# Reading a Binder Against a Ubiquitin-Like Fold: One Surface, Two Chains

## The site and the starting antibody

The target was a MoaD/ThiS family protein from an Aerophobetes bacterium. Proteins of this family are small sulfur carriers that end in a flexible Gly-Gly tail.

Target sequence: MPEVLVKFYAGLKEKIGKSEVAVKANNPKEAIDALKYKLGDNFSRWVLGKDGLIKDHYVFLVNEQIVNKENLNTKKLKEGDILHIFPPIAGG

The binder was an antibody Fv, with a heavy chain (HC) and a light chain (LC), each numbered sequentially.

Starting antibody, HC and then LC: VH: QVQLQQPGAEVVKPGASVRLSCKASGYTFLANTFNWVKQRPGQGLEWIGNIIIVLNIINHNEKFKSKATLTADTSSSTAYMQLSSLTSDDSAVYYCARGEYGEPGFDYWGQGTTLTVSS VL: DVQMTQSPASLSVSVGETVTITCRASENINNNLAWYQQKQGKSPQLLVYAADKLEAGVPSRFSGSGSGTQYSLKINSLQSEDFGSYYCQHDNGLSTTFGSGTKLEIK

Computed backbone of the complex, before any changes:
């Protein structure tokens, strides 16, 4: 499995306590699952809803490509890829 | 290293339009916001608006909504601002400035373009 | 829209003095506040972000504080290179308002 770097943005950095984490995963869905295991509630509480699905208005990039939610389990990751996780921007 | 490159000066006639450019290098363009700031000689800073690149969202200061049109070209990592119906009040330095997605503050600034509206 | 009231408009102070500049927001801005220094003829430079976080490379004599609607920038032991203009900024990523500025002149 390739090793990828996951980067967190905005308030998600503070909530998780890290700006980035390395995981091994073949696709973004597996990377999210690895983060659930590695970070537990510090990740799951902020990124996943009660149904276990990603909360509304999260945006994902692999390197410079936006990846739609329906493609998270089909987008292939390569060694050294960067998965960017953008939480929604909340007003004031 | 992140750099924001702007032309140094533009001279235009009243009533014309001008497009100012801001070319970014050094970081992932999509993870940034690009802001435009006006400063007349001896005056303070006025925010014109931004583009949130990853969301493809444009926000304006209401004062500038009809004056400024903001665009970006991700293939060239360049942000643009077009100013229309130019008057002498538009003579100013125009900065582009980079923010990180969802963080307060602009950590990199261009050197600014001095726009002179003169007959 | 958030309005920022910055004071004072200007100061004349001596090297070695301590300076405090304040900004009041018209509503709670949840530490979405930054401070800038601008030297004559130059671009603004970020000093402080998120109310109290010092930008890399900024001397430790600068500090930000505050919460809610009231924020301050403090300069301890003023140096001759610190003269110029200072601006606060509310910035939530969707809109920005700058304070009117403080011109700091060295006596």
């Amino acid at each position: 499995m390739p090793e990828v770097l996951v980067k967190f943005y905005a308030g998600l950095k503070e909530k998780i306590g890290k700006s980035e984490v390395a995981v091994k995963a073949n696709n973004p869905k597996e990377a999210i699952d690895a983060l659930k295991y590695k970070l537990g509630d510090n990740f799951s509480r902020w990124v996943l809803g009660k149904d276990g699905l990603i909360k509304d208005h999260y945006v994902f990039l692999v390197n410079e490509q936006i990846v739609n939610k329906e493609n998270l389990n089909t987008k292939k990751l390569k060694e050294g890829d960067i998965l960017h996780i953008f939480p929604p921007i909340a007003g004031g | 290293q992140v750099q924001l490159q702007q032309p140094g000066a533009e001279v235009v006639k009243p009533g014309a339009s001008v497009r100012l450019s801001c070319k970014a290098s050094g970081y992932t363009f999509l993870a940034n916001t690009f802001n435009w700031v006006k400063q007349r000689p001896g005056q303070g800073l006025e925010w014109i608006g931004n583009i949130i690149i990853v969301l493809n969202i444009i926000n304006h200061n209401e004062k500038f909504k009809s004056k400024a049109t903001l665009t970006a070209d991700t293939s060239s990592s360049t942000a643009y601002m077009q100013l229309s119906s130019l008057t002498s009040d538009d003579s100013a330095v125009y900065y582009c400035a980079r923010g990180e997605y969802g963080e307060p503050g602009f950590d990199y600034w261009g050197q600014g373009t001095t726009l002179t509206v003169s007959s | 829209d958030v309005q920022m009231t910055q004071s004072p408009a200007s100061l004349s102070v001596s090297v070695g003095e301590t300076v405090t500049i304040t900004c009041r927001a018209s509503e709670n801005i949840n530490n979405n506040l930054a401070w800038y220094q601008q030297k004559q003829g130059k671009s603004p430079q970020l000093l402080v972000y998120a109310a109290d976080k010092l930008e890399a490379g900024v001397p430790s004599r600068f500090s930000g504080s505050g919460s809610g609607t009231q924020y301050s920038l403090k300069i301890n032991s003023l140096q001759s290179e610190d003269f110029g203009s200072y601006y606060c900024q509310h910035d939530n990523g969707l809109s920005t308002t700058f304070g009117s500025g403080t011109k700091l002149e060295i006596k």

The site posed a mixed chemical problem. Target residues Tyr9, Leu61 and Phe86 offered a greasy, partly aromatic strand surface. Beside it ran the tail, from Pro87 to Gly92, with exposed backbone and little side chain beyond Ile89. At the edge sat a charged pair, Lys13 and Glu14. A binder had to satisfy all three at once.

In the starting model, HC Leu30, Ala31 and Val54 covered the strands, HC Glu100 and Glu103 faced target Lys13, and HC Tyr101 reached the tail. Nothing here was measured in a laboratory: the structures and the binding outcomes alike were computed.

## The light chain beside the tail

The first step made two mutations in the third LC loop, G93N/T96S. Neither Gly93 nor Thr96 had a steady contact with the target. It seemed, by prediction, that the G93N/T96S variant bound the target more strongly than the parent sequence, so it became the new parent. Asn93 now rested against target Ile89, while Ser96 still touched nothing. The added side chain at 93 may have helped, though the two mutations were never separated.

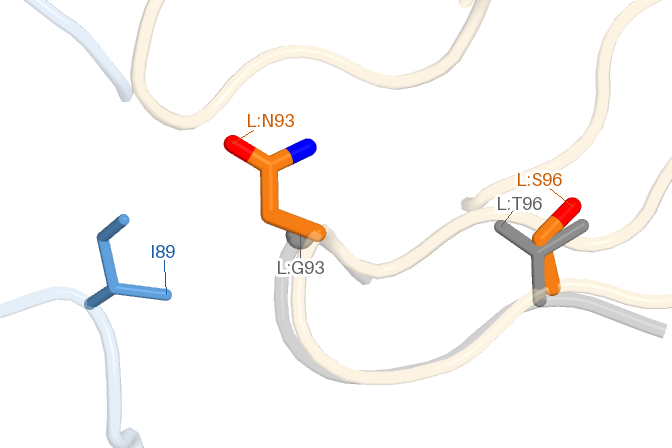
LC G93N/T96S beside target Ile89, with the old side chains in gray, the new ones in orange and the target in blue. The close-ups each come from a single predicted structure, whose polar contacts are dashed; the text goes by what most predictions agree on, which may be fewer bonds.

The next step paired HC Y101F with LC K53P. HC Tyr101 lay against target Tyr9, Phe86, Pro87 and Ile89 and hydrogen-bonded to the backbone of Pro87; LC Lys53 made a salt bridge with target Glu14. Where Y101F/K53P was made, this binder's predicted affinity slipped, and by a wide margin. The parent was kept. The variant's pose was too uncertain to read contacts from. Phe cannot replace Tyr's hydroxyl, and Pro carries no charge, so either loss could have contributed.

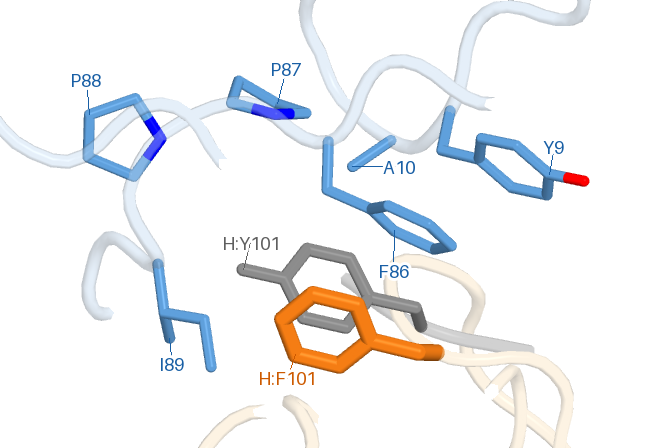
HC Y101F, with target residues Tyr9, Ala10, Phe86, Pro87, Pro88 and Ile89.

LC L94Y came next, a single mutation. Leu94 had rested on target Ile89 and nothing else. The L94Y variant probably bound more strongly, according to the prediction, and it was carried forward. Tyr94 kept the Ile89 contact, added Gly91 and Gly92, and hydrogen-bonded to the backbone of Ile89. A likely reason is that Tyr brings both a broad ring and a polar hydroxyl to a stretch of target rich in exposed backbone.

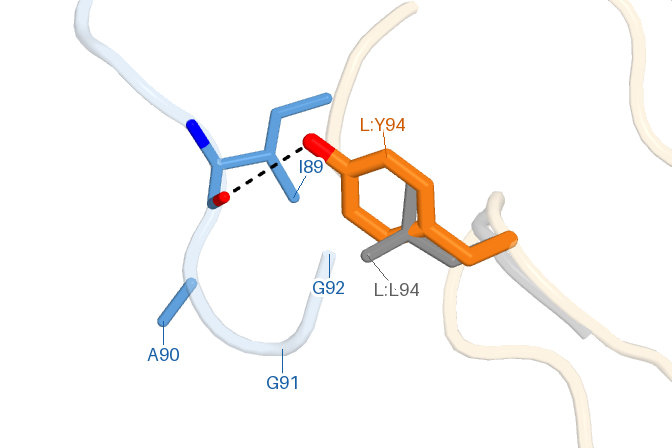
LC L94Y, with target residues Ile89, Ala90, Gly91 and Gly92.

## The charged edge and the heavy-chain loops

The following step changed HC Glu103 alone, as E103S. In the parent sequence, Glu103 formed a salt bridge with target Lys13. It seemed that the E103S variant bound the target far less strongly than the parent in the prediction, and it was set aside. Ser103 made only slight contact with Ala10 and Ile89, the whole binder shifted, and HC Glu100 lost its own salt bridge with Lys13. Ser has no charge to offer a lysine, which probably mattered.

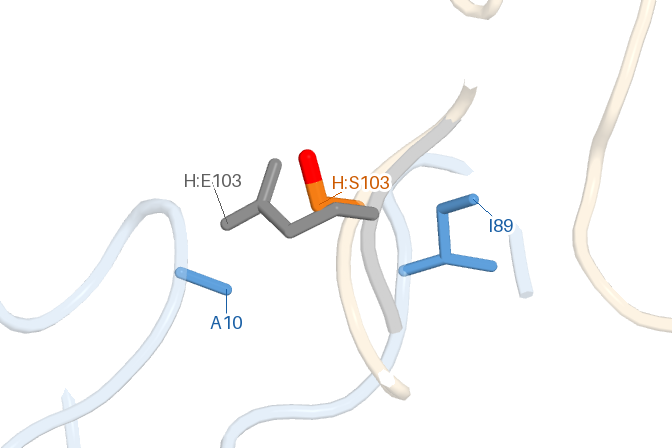
HC E103S, with target residues Ala10 and Ile89 and the old binder laid onto the new pose.

Then HC Tyr101 was revisited, in T28K/Y101F. Thr28 lay against target His84; Tyr101 had its tail contacts and its hydrogen bond to the Pro87 backbone. Where T28K/Y101F was made, this binder's predicted affinity slipped heavily, leaving the parent unchanged. The pose moved: Phe101 sat on target Val59, Lys28 held no steady contact, and the Glu103 salt bridge was gone. The missing hydroxyl is again a plausible cause, but Lys28 could share the blame.

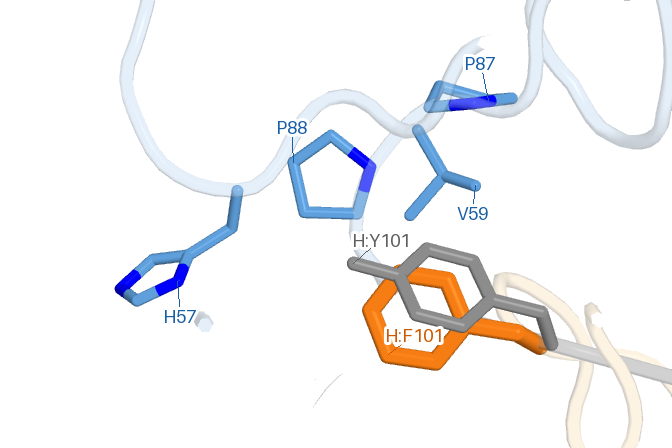
HC Y101F, with target residues His57, Val59, Pro87 and Pro88 and the old binder laid onto the new pose.

The next pair joined the two chains: HC V54M and LC N93H. Val54 covered target Leu61 and Phe86, and Asn93 touched Ile89. The V54M/N93H variant probably bound far less strongly, by the same kind of computation, and was not adopted. His93 still touched Ile89, but Met54 had moved to Val59, and HC Tyr101 lost both its Ile89 contact and its hydrogen bond to Pro87. Met is longer than Val, and may have fitted poorly there; His93 cannot be ruled out.

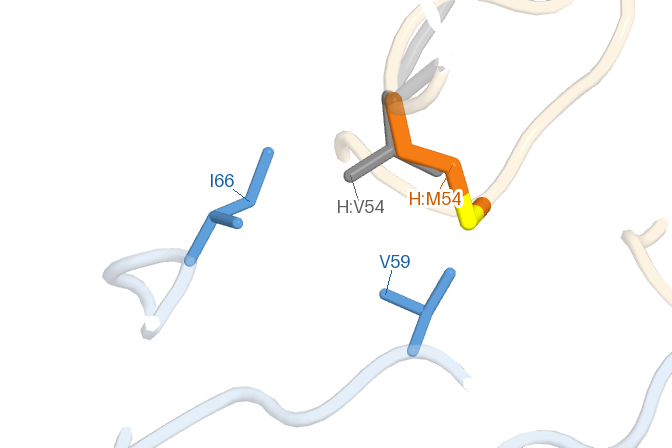
HC V54M, with target residues Val59 and Ile66 and the old binder laid onto the new pose.

HC F29P was tested by itself. Phe29 made only light contact with target Glu64. It seemed that the F29P variant bound the target far less strongly than the parent sequence, as predicted, so the parent stood. Pro29 touched nothing steadily, and contacts farther away disappeared too: Glu100 with Tyr9, and Tyr101 with Pro87. Proline restricts the backbone, so the mutation may have disturbed the loop rather than a direct contact.

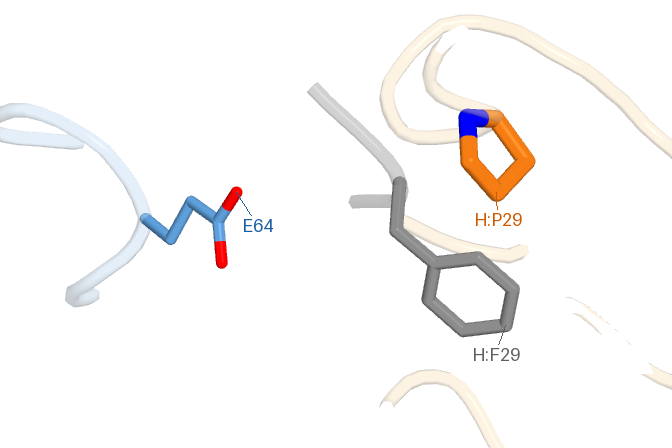
HC F29P near target Glu64.

## Between the tail and the strands

Back on the light chain, N92I was the sole mutation. Asn92 had brushed target Ile89 and Gly91. Where N92I was made, this binder's predicted affinity slipped a long way, and the parent remained in place. Ile92 had no steady contact, the pose shifted, and Tyr94 let go of Gly92. Swapping a polar side chain for a greasy one may have unsettled this loop, though such slight contacts hardly explain so large a drop.

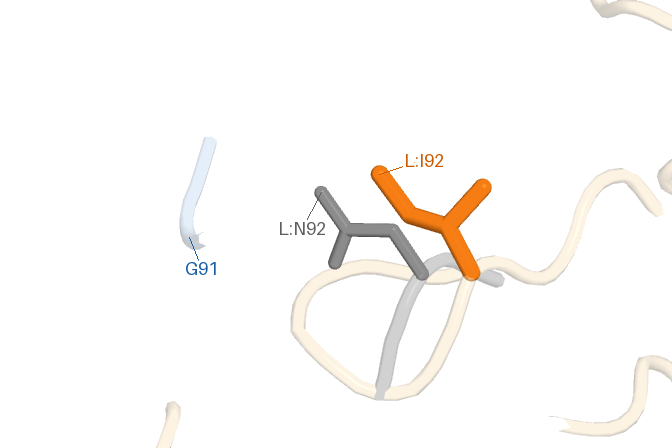
LC N92I near target Gly91.

The next step combined HC V54L with HC E103Y. Val54 covered Leu61 and Phe86, while Glu103 paired with Lys13. The V54L/E103Y variant probably bound much less strongly, the prediction said, and it went no further. Leu54 now lay on Val59 and Ile66. Tyr103 gained hydrogen bonds to Glu14 and to the backbone of Ala10, yet the pose shifted and Ala31 lost Tyr9. New polar contacts apparently did not make up for the lost charge pairing with Lys13, although Leu54 may also have contributed.

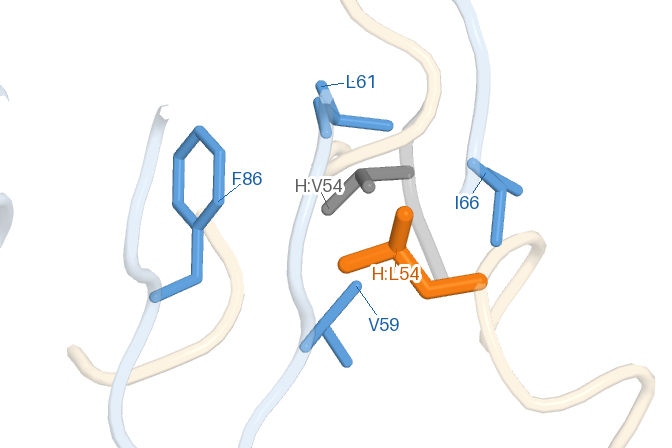
HC V54L, with target residues Val59, Leu61, Ile66 and Phe86.

HC Y27W/Y101I followed. Tyr27 grazed target Glu64, and Tyr101 held Phe86, Pro87, Ile89 and the Pro87 backbone. It seemed that the Y27W/Y101I variant bound the target far less strongly than the parent in the computed ranking; the parent was retained. No trustworthy placement emerged for either new residue. Ile lacks both the ring and the hydroxyl of Tyr, a reasonable suspect, with Trp27 as an untested partner.

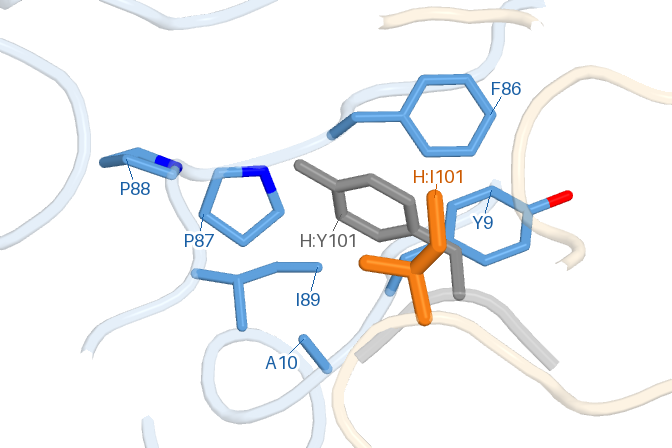
HC Y101I, with target residues Tyr9, Ala10, Phe86, Pro87, Pro88 and Ile89 and the variant laid onto the earlier design's pose.

Ile101 then appeared with a different partner, in HC Y101I and LC Y94M. Both tyrosines had hydrogen-bonded to the target's tail backbone, Tyr101 at Pro87 and Tyr94 at Ile89. Where Y101I/Y94M was made, this binder's predicted affinity slipped sharply, and the mutations were dropped. Again the pose was too uncertain to interpret. Both replacements removed a ring and a hydroxyl, so the tail probably lost polar partners on each side.

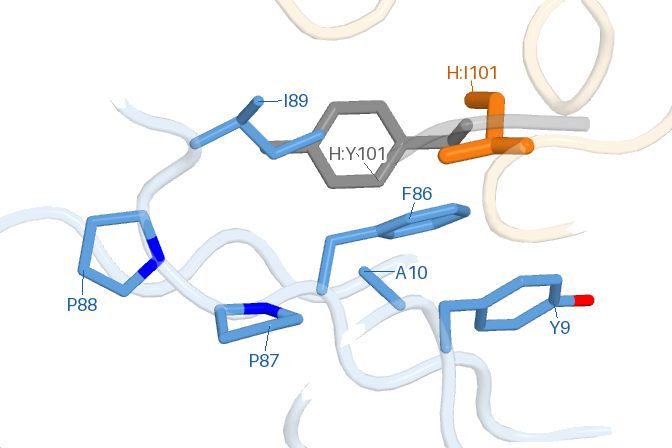
HC Y101I, with target residues Tyr9, Ala10, Phe86, Pro87, Pro88 and Ile89.

## The third heavy-chain loop and its surroundings

HC Y27K/G102A came next. Tyr27 grazed Glu64, and Gly102 came close to Ala10 and Ile89 without much contact. The Y27K/G102A variant probably bound less strongly, in a plain rather than drastic predicted loss, and the parent was kept. Ala102 now rested on Ile89, but Lys27 found no steady partner, Glu103 lost its salt bridge, and Tyr94 lost its hydrogen bond. Even a methyl group at 102 may have crowded the loop, though Lys27 clouds the reading.

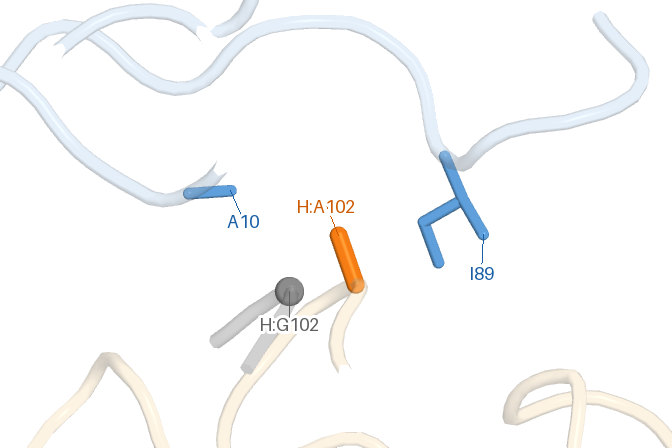
HC G102A, with target residues Ala10 and Ile89.

The following step made HC I53V/G105Y. Neither Ile53 nor Gly105 had a steady contact with the target. It seemed that the I53V/G105Y variant bound the target far more strongly than the parent sequence, as predicted, and it became the new parent. Val53 and Tyr105 touched nothing steadily either, and LC Lys53 even lost its salt bridge with target Glu14. The contacts do not explain this gain, nor which mutation was responsible.

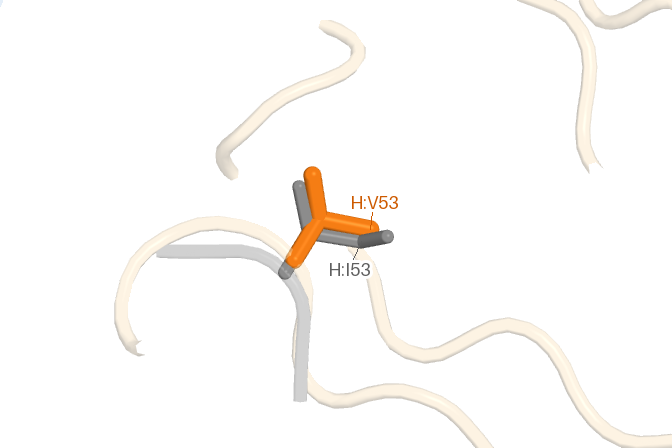
HC I53V, with no target residue close enough to be drawn.

## Around Tyr9 and Phe86

HC A31I tested a small position on its own. Ala31 nestled against target Tyr9 and Phe86. Where A31I was made, this binder's predicted affinity slipped severely, so the parent held. Ile31 kept Phe86 but lost Tyr9; Val54 lost Phe86, and Tyr101 lost Tyr9. The bulkier side chain probably pushed its neighbors out of place.

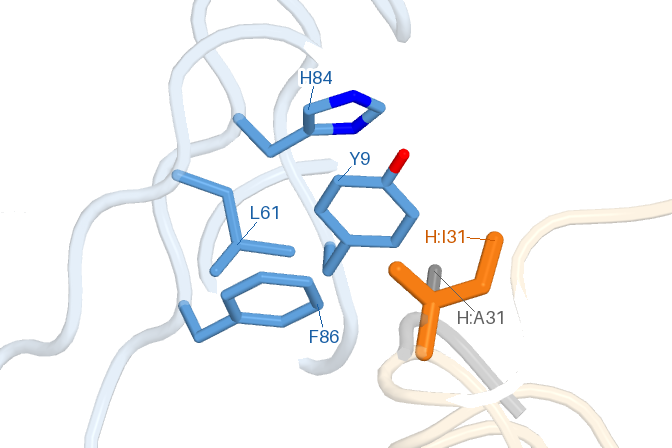
HC A31I, with target residues Tyr9, Leu61, His84 and Phe86.

HC L30V/G102D came after. Leu30 covered target Leu61, and Gly102 sat lightly near Ala10 and Ile89. The L30V/G102D variant probably bound far less strongly, by prediction, and was left behind. Val30 kept Leu61. Asp102 gained contact with Ala10 and Ile89 and a hydrogen bond to the Ala90 backbone, but both LC Asn93 and LC Tyr94 lost hold of Ile89's surroundings: Asn93 its packing, Tyr94 its hydrogen bond. Asp102 may have gained its contacts at the light chain's expense.

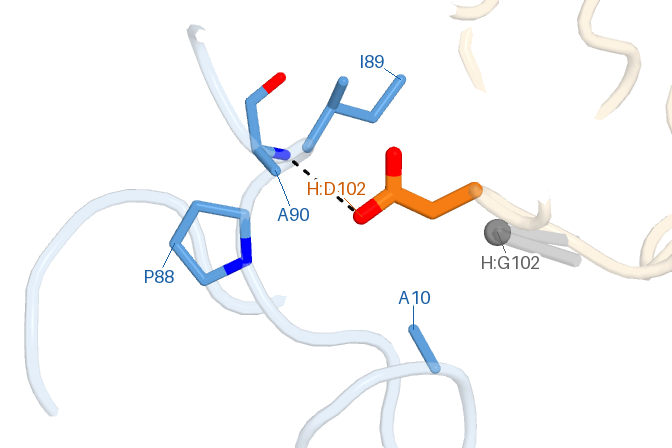
HC G102D, with target residues Ala10, Pro88, Ile89 and Ala90.

Next came HC A31W/E100M. Ala31 touched Tyr9 and Phe86; Glu100 touched Tyr9 and made a salt bridge with Lys13. It seemed that the A31W/E100M variant bound the target far less strongly than the parent, again by computation, and the parent was unchanged. The pose could not be trusted. Trp is much larger than Ala, and Met has no charge for Lys13; either could have been enough.

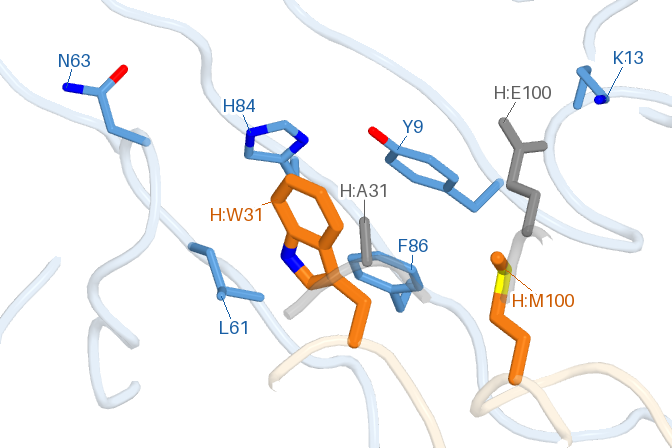
HC A31W/E100M, with target residues Tyr9, Lys13, Leu61, Asn63, His84 and Phe86.

Then HC A31Y was joined to LC N92M. Ala31 had its usual two partners, and Asn92 only grazed Ile89. Where A31Y/N92M was made, this binder's predicted affinity slipped by a large amount, and the parent survived. Yet Tyr31 touched Tyr9, Leu61, His84 and Phe86, and hydrogen-bonded to His84 and to the Asn63 backbone. Met92 had no steady contact, and Tyr94 lost its hydrogen bond. More contacts at one residue did not mean a better predicted complex; the bulk at 31 may have cost more than it gained.

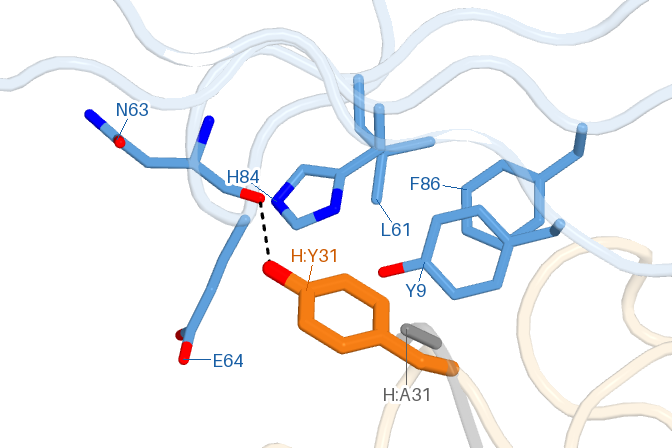
HC A31Y, with target residues Tyr9, Leu61, Asn63, Glu64, His84 and Phe86.

The overall best was therefore the parent sequence established with HC I53V/G105Y, which also carried LC G93N/T96S and L94Y. It was predicted to bind far more strongly than the starting antibody.

Final antibody, HC and then LC: VH: QVQLQQPGAEVVKPGASVRLSCKASGYTFLANTFNWVKQRPGQGLEWIGNIIVVLNIINHNEKFKSKATLTADTSSSTAYMQLSSLTSDDSAVYYCARGEYGEPYFDYWGQGTTLTVSS VL: DVQMTQSPASLSVSVGETVTITCRASENINNNLAWYQQKQGKSPQLLVYAADKLEAGVPSRFSGSGSGTQYSLKINSLQSEDFGSYYCQHDNNYSSTFGSGTKLEIK

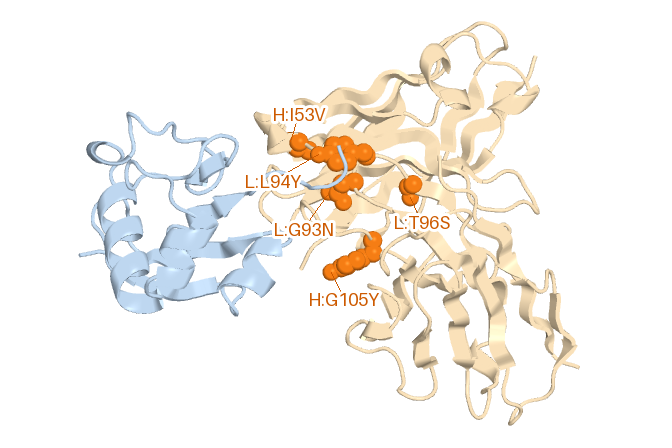
The whole final complex, with the target in pale blue, the binder in pale orange and the side chains that differ from the start as orange spheres.

## What this target wants from a binder

The predictions favor tyrosines along the tail. HC Tyr101 met Phe86, Pro87 and Ile89 while hydrogen-bonding to backbone; every Phe or Ile tried there fared far worse, though always alongside another mutation. LC Tyr94 did a similar job at Ile89, and its gain over Leu came from a single mutation.

They favor acids opposite Lys13. At HC 103, losing Glu to Ser was costly by itself. HC Glu100 looks worth keeping too, but was replaced only in company.

Against the strands, they favor a small residue at HC 31: Ile alone was harmful, and Trp and Tyr fared no better in combinations. HC Val54 also seems best left compact, with less certainty. HC 29 should not be proline, HC Gly102 is best left alone on the paired evidence, and LC 92 should stay polar rather than become Ile.

Two cautions remain. The large predicted gain from HC I53V/G105Y came without new contacts, so its cause is open. And added contacts, as with Tyr31 or Asp102, are a poor guide when they disturb the neighbors that already hold the tail and strands.